# Designing a minibinder against a HutD-family protein

The target is a HutD-family protein from Alphaproteobacteria.

Target sequence: MKILRASDYKRMPWKNGGGETVEIAVFPAGASIEDFDWRISTATVASDGPFSIFPGVDRTLSILSGAGIELTIDTSEPLILDLDSEPYPFPSDKPVLARLVNGVVTDLNVMTRRSRFSHRVSRQPAPFLLSPSASLRFVLATGNHTIAFGSEAAELGPLDCLALEGEATSDLVISGGTGVFLIELDPDGGDNLR

Starting binder sequence: GKAEELAALERFIEEHSPSPEAAREFKRQMRLTFRVLIRQIRLLREKFLREPGKVTEADLEKKRRLFHKVRDDFIARVRAAAAKAAADAQ

Predicted structure:
């Protein structure tokens, strides 16, 4: 079990000044935007515009702050994601236009290369009991939380992330705030061609 | 003690949940969560006795306060569910 501190994340301001991406975790370590198997990041979006297209990538987007974002995926009807929306999965290899509902938005992005990984993102209310699992898992803090595990306890602040690398020996109890995001990653590839 | 506090929490869940189904699910989650937490407190207390100086009285108290923080989280969650159900009915 490892705690990733928000103060340590790699920050990447956009060239156009319209926002910033913050990388929480990536696999393989040091992978670029073109060759990751999976990537967990947040973004601050300060202007309308298109999303980048990622061939063969599935993405789940969740709103962390702000009034929300309107997405037009390909030519479909617009949909609005906001703080009350569930994490929203969509393929990242289609054109997506984003419009801010009202002012700056921060969001959580979980991306997996469809041939190598799949993922699920869910909101989990406090208190949250997290049992051992074979899946690779991350817990993203939205506020201040206490984690109880074995004979120990630890604290998470906003945007800190708990990384569960392999099966833990005991259950975790996570308390505080209104809840957390659970991110689960599996190397099933999502491959339907074999 | 802990047993009396958990019985009070069960009564609160029964009285304030928005439906019988919600009450059953809240009680199930409460029982599982507190079983884990009480086990963790017991393990810490055993380590305190076995390895003096490795675990302090402050460590034990910190873990016991977590018991109450988790109880308060459940109370807040039940109240939020009841408020949402009331709003949806309007």
């Amino acid at each position: 079990m490892k705690i990733l501190r928000a103060s340590d994340y790699k920050r990447m301001p956009w060239k156009n000044g319209g926002g910033e991406t913050v990388e929480i975790a990536v696999f393989p370590a040091g992978a670029s935007i073109e060759d990751f198997d999976w990537r967990i990041s947040t973004a601050t979006v300060a202007s309308d515009g298109p999303f980048s297209i990622f061939p063969g990538v599935d993405r789940t987007l969740s709103i962390l702050s702000g009034a929300g974002i309107e997405l037009t995926i390909d030519t479909s009807e617009p949909l609005i994601l906001d703080l009350d929306s569930e994490p929203y999965p969509f393929p990242s290899d289609k054109p997506v236009l984003a419009r801010l509902v009202n002012g700056v938005v921060t969001d959580l992005n979980v991306m997996t290369r469809r041939s190598r990984f799949s993922h699920r993102v869910s909101r989990q209310p406090a208190p949250f009991l997290l049992s051992p699992s074979a899946s690779l898992r991350f817990v993203l803090a939205t506020g201040n939380h206490t984690i109880a595990f074995g004979s120990e306890a630890a604290e998470l602040g906003p945007l800190d992330c708990l990384a569960l690398e392999g099966e833990a020996t005991s259950d975790l109890v996570i308390s505080g705030g209104t809840g957390v995001f659970l991110i689960e990653l599996d190397p099933d590839g999502g491959d339907n061609l074999r | 003690g802990k047993a009396e506090e958990l019985a009070a929490l069960e009564r609160f869940i029964e009285e304030h949940s928005p439906s019988p189904e919600a009450a059953r699910e809240f009680k199930r989650q409460m029982r599982l969560t507190f079983r884990v937490l009480i086990r963790q407190i017991r393990l810490l207390r055993e380590k305190f006795l076995r390895e003096p100086g490795k675990v302090t009285e402050a460590d034990l108290e910190k873990k016991r306060r977590l018991f109450h923080k988790v109880r308060d989280d459940f109370i807040a969650r039940v109240r939020a569910a009841a408020a949402k159900a009331a709003a949806d009915a309007q």

Every structure and binding outcome here is a computed prediction, and none has been measured.

## Binder helix 2 and the target's backbone

True or false: Q40E would boost the binder's affinity for the target. False; predicted affinity falls sharply against the starting design, our reference. The binder's Gln40 hydrogen-bonds to the backbone of target Ala148 and Asp171 and packs against Ala148, Phe149 and Gly150. Glutamate yields no reliable pose, perhaps because it cannot donate hydrogen bonds and brings negative charge near Asp171.

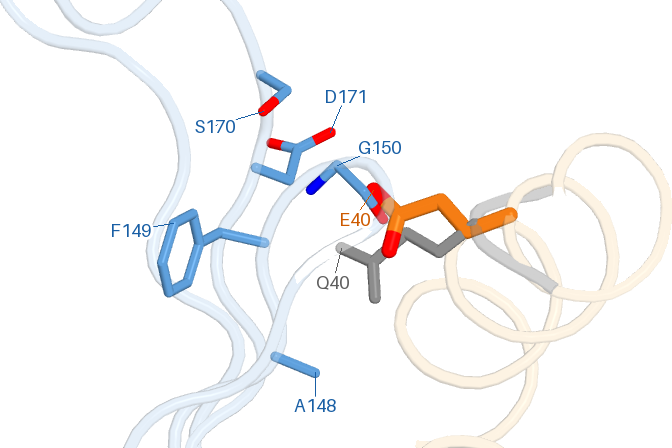
Q40E overlaid on the earlier pose near target Ala148, Gly150 and Asp171, with the old side chain gray, the new one orange and target residues blue. In every panel, a dashed line is a polar contact in that particular model; only those that persist from model to model count as bonds in the text.

With Q40I, does the binder become less sticky toward the target? Yes, it is predicted to be less sticky. Isoleucine has no polar group to make glutamine's hydrogen bonds, and its complex cannot be placed with confidence.

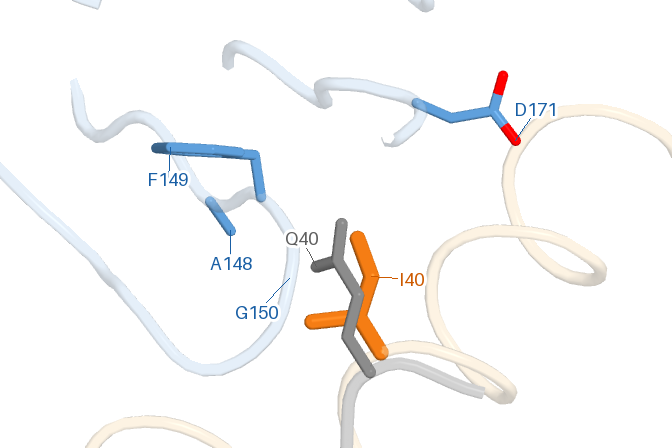
Q40I beside target Ala148, Phe149, Gly150 and Asp171.

Does Q40L disrupt association with the target? Yes, modelled association weakens. Leucine is close to glutamine in size, yet the pose is again uncertain. Together, these replacements suggest that the site needs an amide's hydrogen bonding, so Gln40 stays.

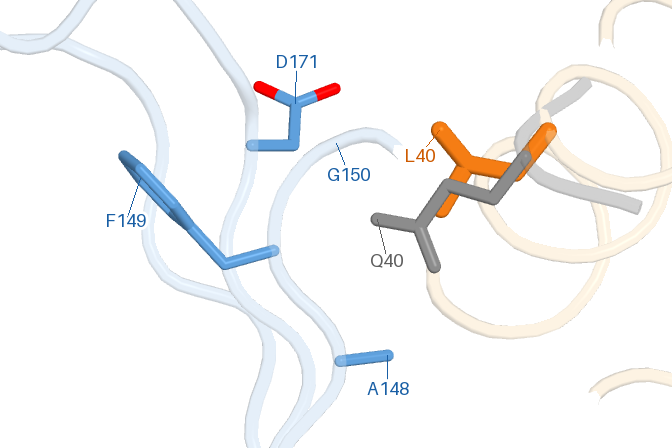
Q40L beside target Ala148, Phe149, Gly150 and Asp171.

## Contacts along helices 2 and 3

True or false: D73S would raise affinity. False; computed affinity drops steeply. On binder helix 3, Asp73 rests against target Ala126, Pro127 and Ser175 and hydrogen-bonds to the backbone of Gly176. Serine, shorter and uncharged, gives no dependable pose.

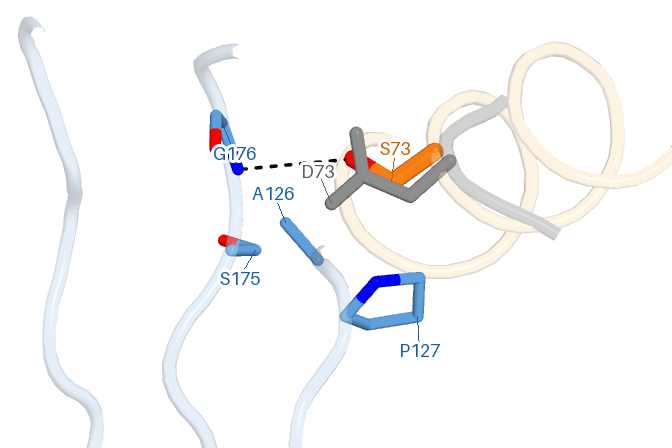
D73S near target Ala126, Pro127, Ser175 and Gly176.

Does L32F make the binder less sticky? Yes, its predicted grip loosens. Leu32, on binder helix 2, only grazes target Leu129. With phenylalanine the binding pose is unresolved, so a bulky hydrophobic ring may be a poor fit at this edge.

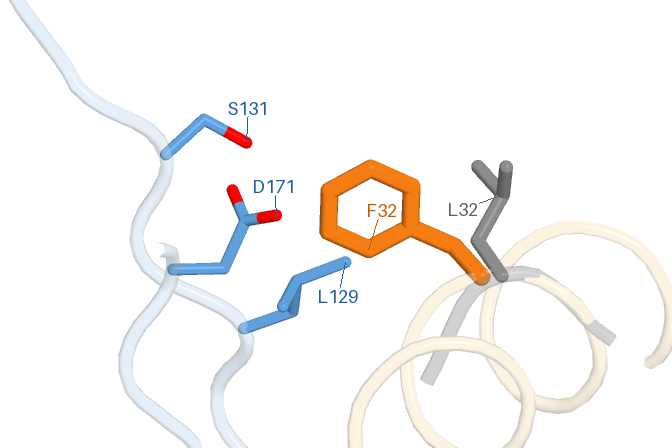
L32F overlaid on the earlier pose near target Leu129, Ser131 and Asp171.

Does K62E disrupt association? No, predicted association is about the same. Lys62, on binder helix 3, has no lasting target contact, while glutamate sits near the like charge of target Glu155. Elsewhere, binder Leu37 gains packing on target Val173 and binder Arg77 hydrogen-bonds to the backbone of target Pro127, possibly offsetting any repulsion. The reference keeps lysine.

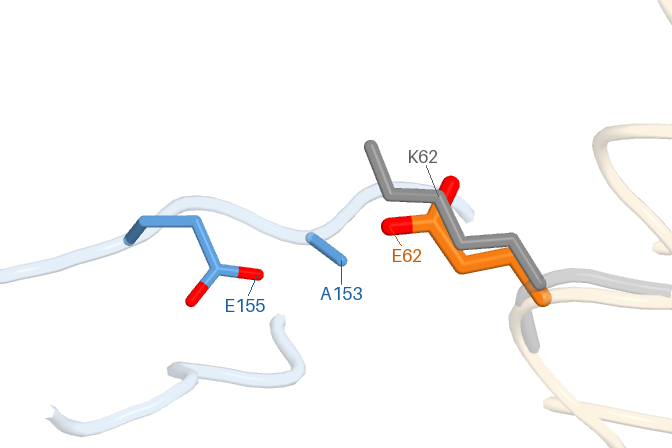
K62E near target Ala153 and Glu155.

True or false: F74M would strengthen binding. False; expected affinity stays roughly level. Phe74, on binder helix 3, packs against target Pro127, and methionine does too. A large nonpolar side chain seems sufficient without an aromatic ring, though Phe74 is retained.

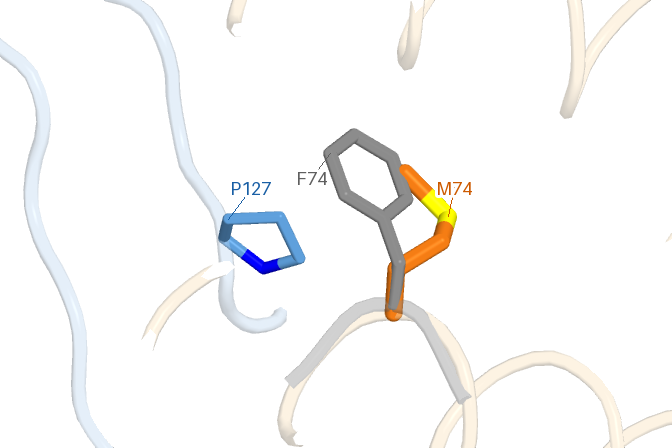
F74M beside target Pro127.

Is the binder less sticky with L32Q? No, it is predicted to be much stickier, and this design becomes the reference. Glutamine brushes target Leu129 as lightly as leucine does, so the contacts do not explain the gain. A polar side chain may suit this edge of helix 2 better.

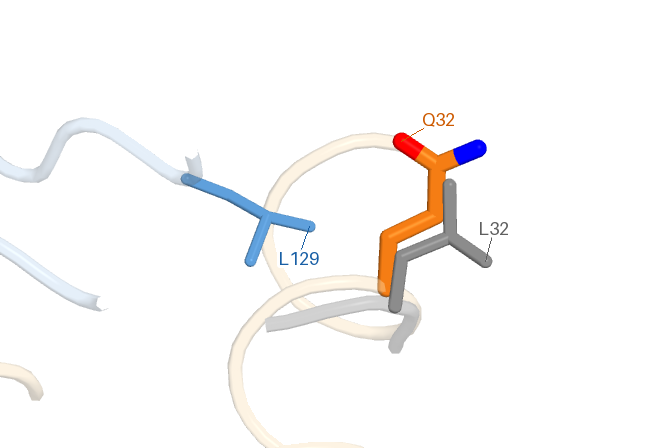
L32Q beside target Leu129.

Does K63F disrupt association? No, modelled association improves. Lys63, on binder helix 3, hydrogen-bonds to the backbone of target Gly150 and Glu152. Phenylalanine instead lies against target Ala148, Ser151, Glu152 and Ala153. Binder Gln40 loses its packing on target Phe149, and binder Leu44 its packing on target Ser151, but the ring's broad contact apparently outweighs these losses. Phe63 joins Gln32 in the reference.

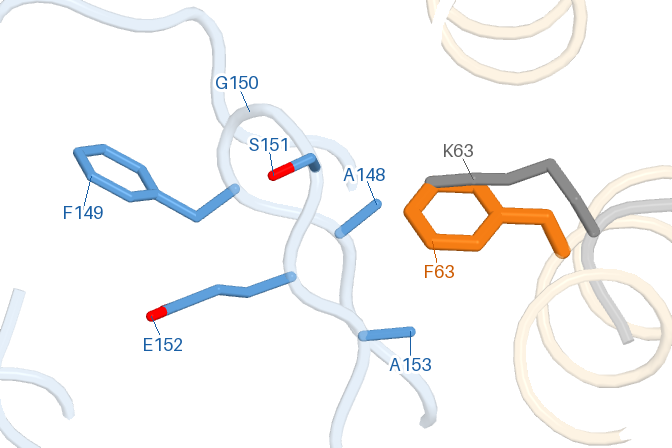
K63F beside the target stretch from Ala148 to Ala153.

## The binder's outer surface

True or false: K2M would increase affinity. False; predicted affinity hardly moves. On binder helix 1, neither Lys2 nor methionine makes steady contact with the target, which probably explains the indifference. The reference stands.

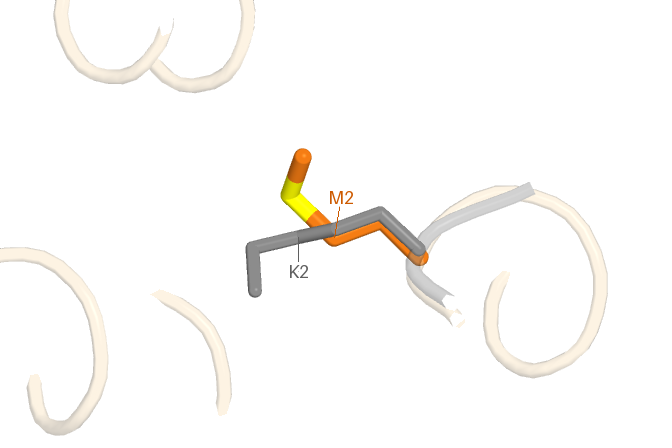
K2M, with no target residue close enough to draw.

Does R45E leave the binder less sticky? No, it is predicted to be about equally sticky. This replacement reverses a charge on binder helix 2, but neither side chain consistently reaches the target. Arg45 remains.

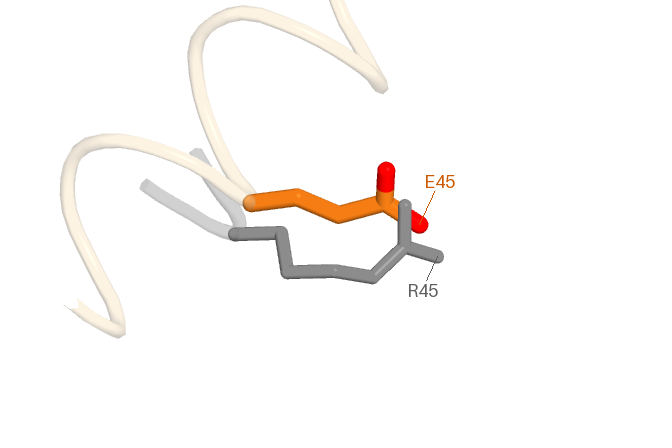
R45E, with no target residue close enough to draw.

## Around the target's Pro127 and Leu129

Does D73S disrupt association now that the binder carries Gln32 and Phe63? Yes, predicted association suffers badly. Serine keeps aspartate's contact with target Pro127 and its hydrogen bond to Gly176, but loses Ala126 and Ser175. Binder Thr33 also leaves target Val173. Binder Lys69 gains a salt bridge to target Glu155, and binder Val70 meets target Ser175, evidently without making up the difference.

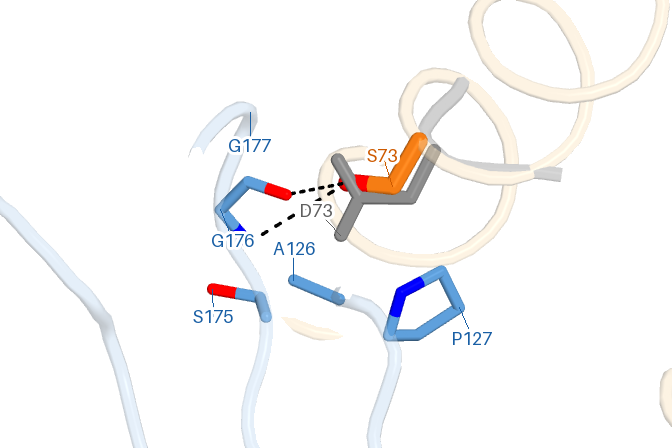
D73S near target Ala126, Pro127, Ser175, Gly176 and Gly177.

True or false: D73N would boost affinity. False; computed affinity is far lower. Asparagine keeps the contacts with target Ala126, Pro127 and Gly176 but loses Ser175. The design fares poorly even though binder Gln40 and Leu44 gain packing on target Ala148 and Ser151, respectively. Since asparagine is about aspartate's size, the missing negative charge may matter. The reference is unchanged.

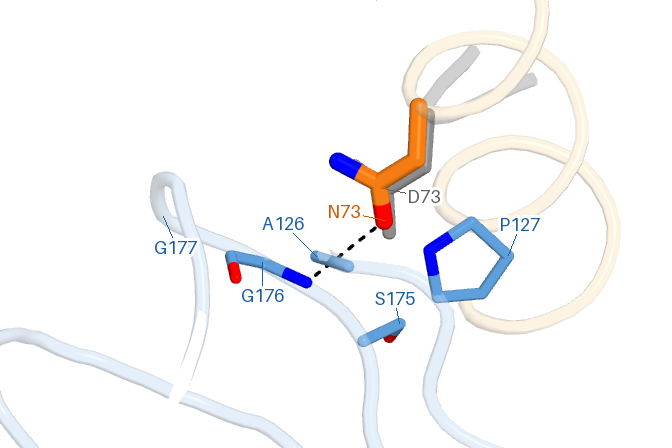
D73N near target Ala126, Pro127, Ser175, Gly176 and Gly177.

With F74A, does the binder become less sticky? Yes, much less so in the prediction, and no trustworthy pose emerges. Alanine is presumably too short to cover target Pro127 as phenylalanine and methionine do, so Phe74 stays.

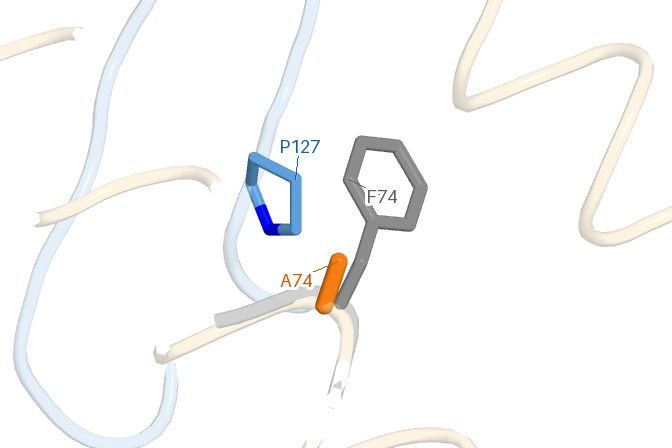
F74A overlaid on the earlier pose beside target Pro127.

Does D73E disrupt association? No, predicted association improves greatly, making this the new reference. Glutamate keeps all of aspartate's contacts and adds a hydrogen bond to target Ser175. Binder Gln40 gains packing and a backbone hydrogen bond at target Ala148, which binder Leu66 no longer touches, and binder Leu44 meets target Ser151. Given the serine and asparagine results, the likely advantage is a carboxylate with longer reach.

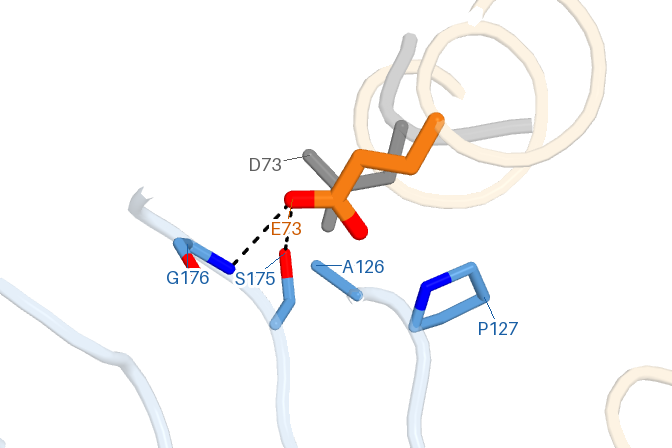
D73E near target Ala126, Pro127, Ser175 and Gly176.

True or false: Q32R would improve affinity. False; expected affinity is essentially unchanged. Arginine packs against target Leu129, which glutamine only skims, yet the closer contact brings no clear benefit. This fits the idea that polarity matters more here than packing. Gln32 is kept.

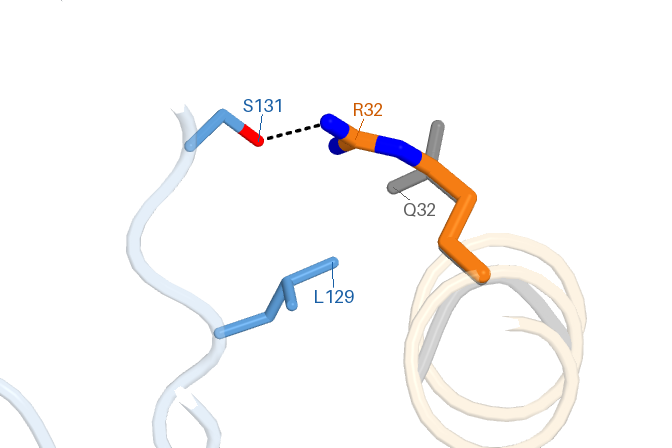
Q32R near target Leu129 and Ser131.

Does V70A make the binder less sticky? Yes, predicted binding is far weaker. On binder helix 3, alanine still touches target Pro127, as Val70 does, but binder Glu73 loses its contact with that proline. Meanwhile, binder Thr33 and Leu37 gain contacts with target Pro127 and Val173, respectively. Valine's bulk may keep the helices properly seated, and it stays in the reference.

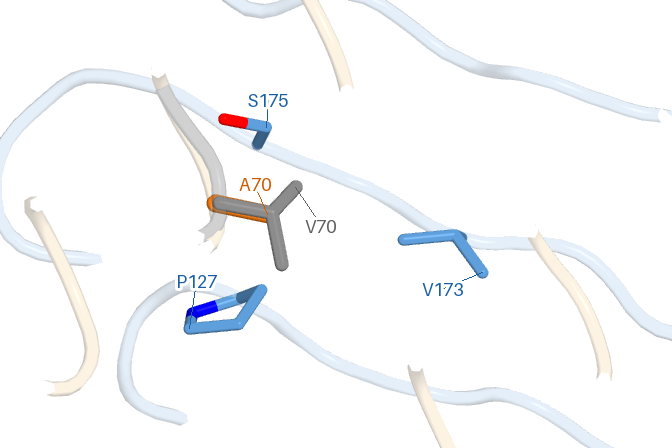
V70A near target Pro127, Val173 and Ser175.

## The whole interface

The best design carries L32Q, K63F and D73E. It is predicted to bind far better than the starting design, with a confidently modelled interface.

Final binder sequence: GKAEELAALERFIEEHSPSPEAAREFKRQMRQTFRVLIRQIRLLREKFLREPGKVTEADLEKFRRLFHKVRDEFIARVRAAAAKAAADAQ

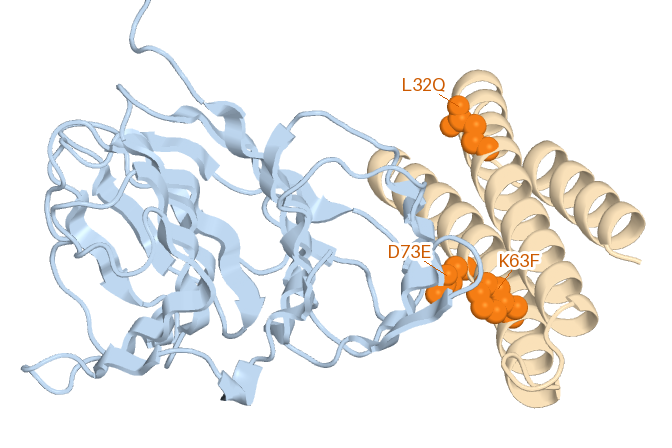
The final complex, with the target pale blue, the binder pale orange and side chains that differ from the start as orange spheres.

What does this target want from a binder? On binder helix 2, the predictions favor glutamine at 40, hydrogen-bonded to the backbone of target Ala148, and a polar residue such as glutamine or arginine at 32. The binder's Thr33, Val36 and Leu44 add packing, although their replacement is untested.

On binder helix 3, they favor phenylalanine at 63, against target Ala148 and Ser151 through Ala153, and glutamate at 73, hydrogen-bonded to target Ser175 and Gly176. Target Pro127 is best covered by valine at 70 and a large nonpolar side chain at 74.

The predictions argue against glutamate, isoleucine or leucine at binder position 40, phenylalanine at 32, serine or asparagine at 73, and alanine at 70 or 74. The replacements tried at 2, 45 and 62 make little predicted difference.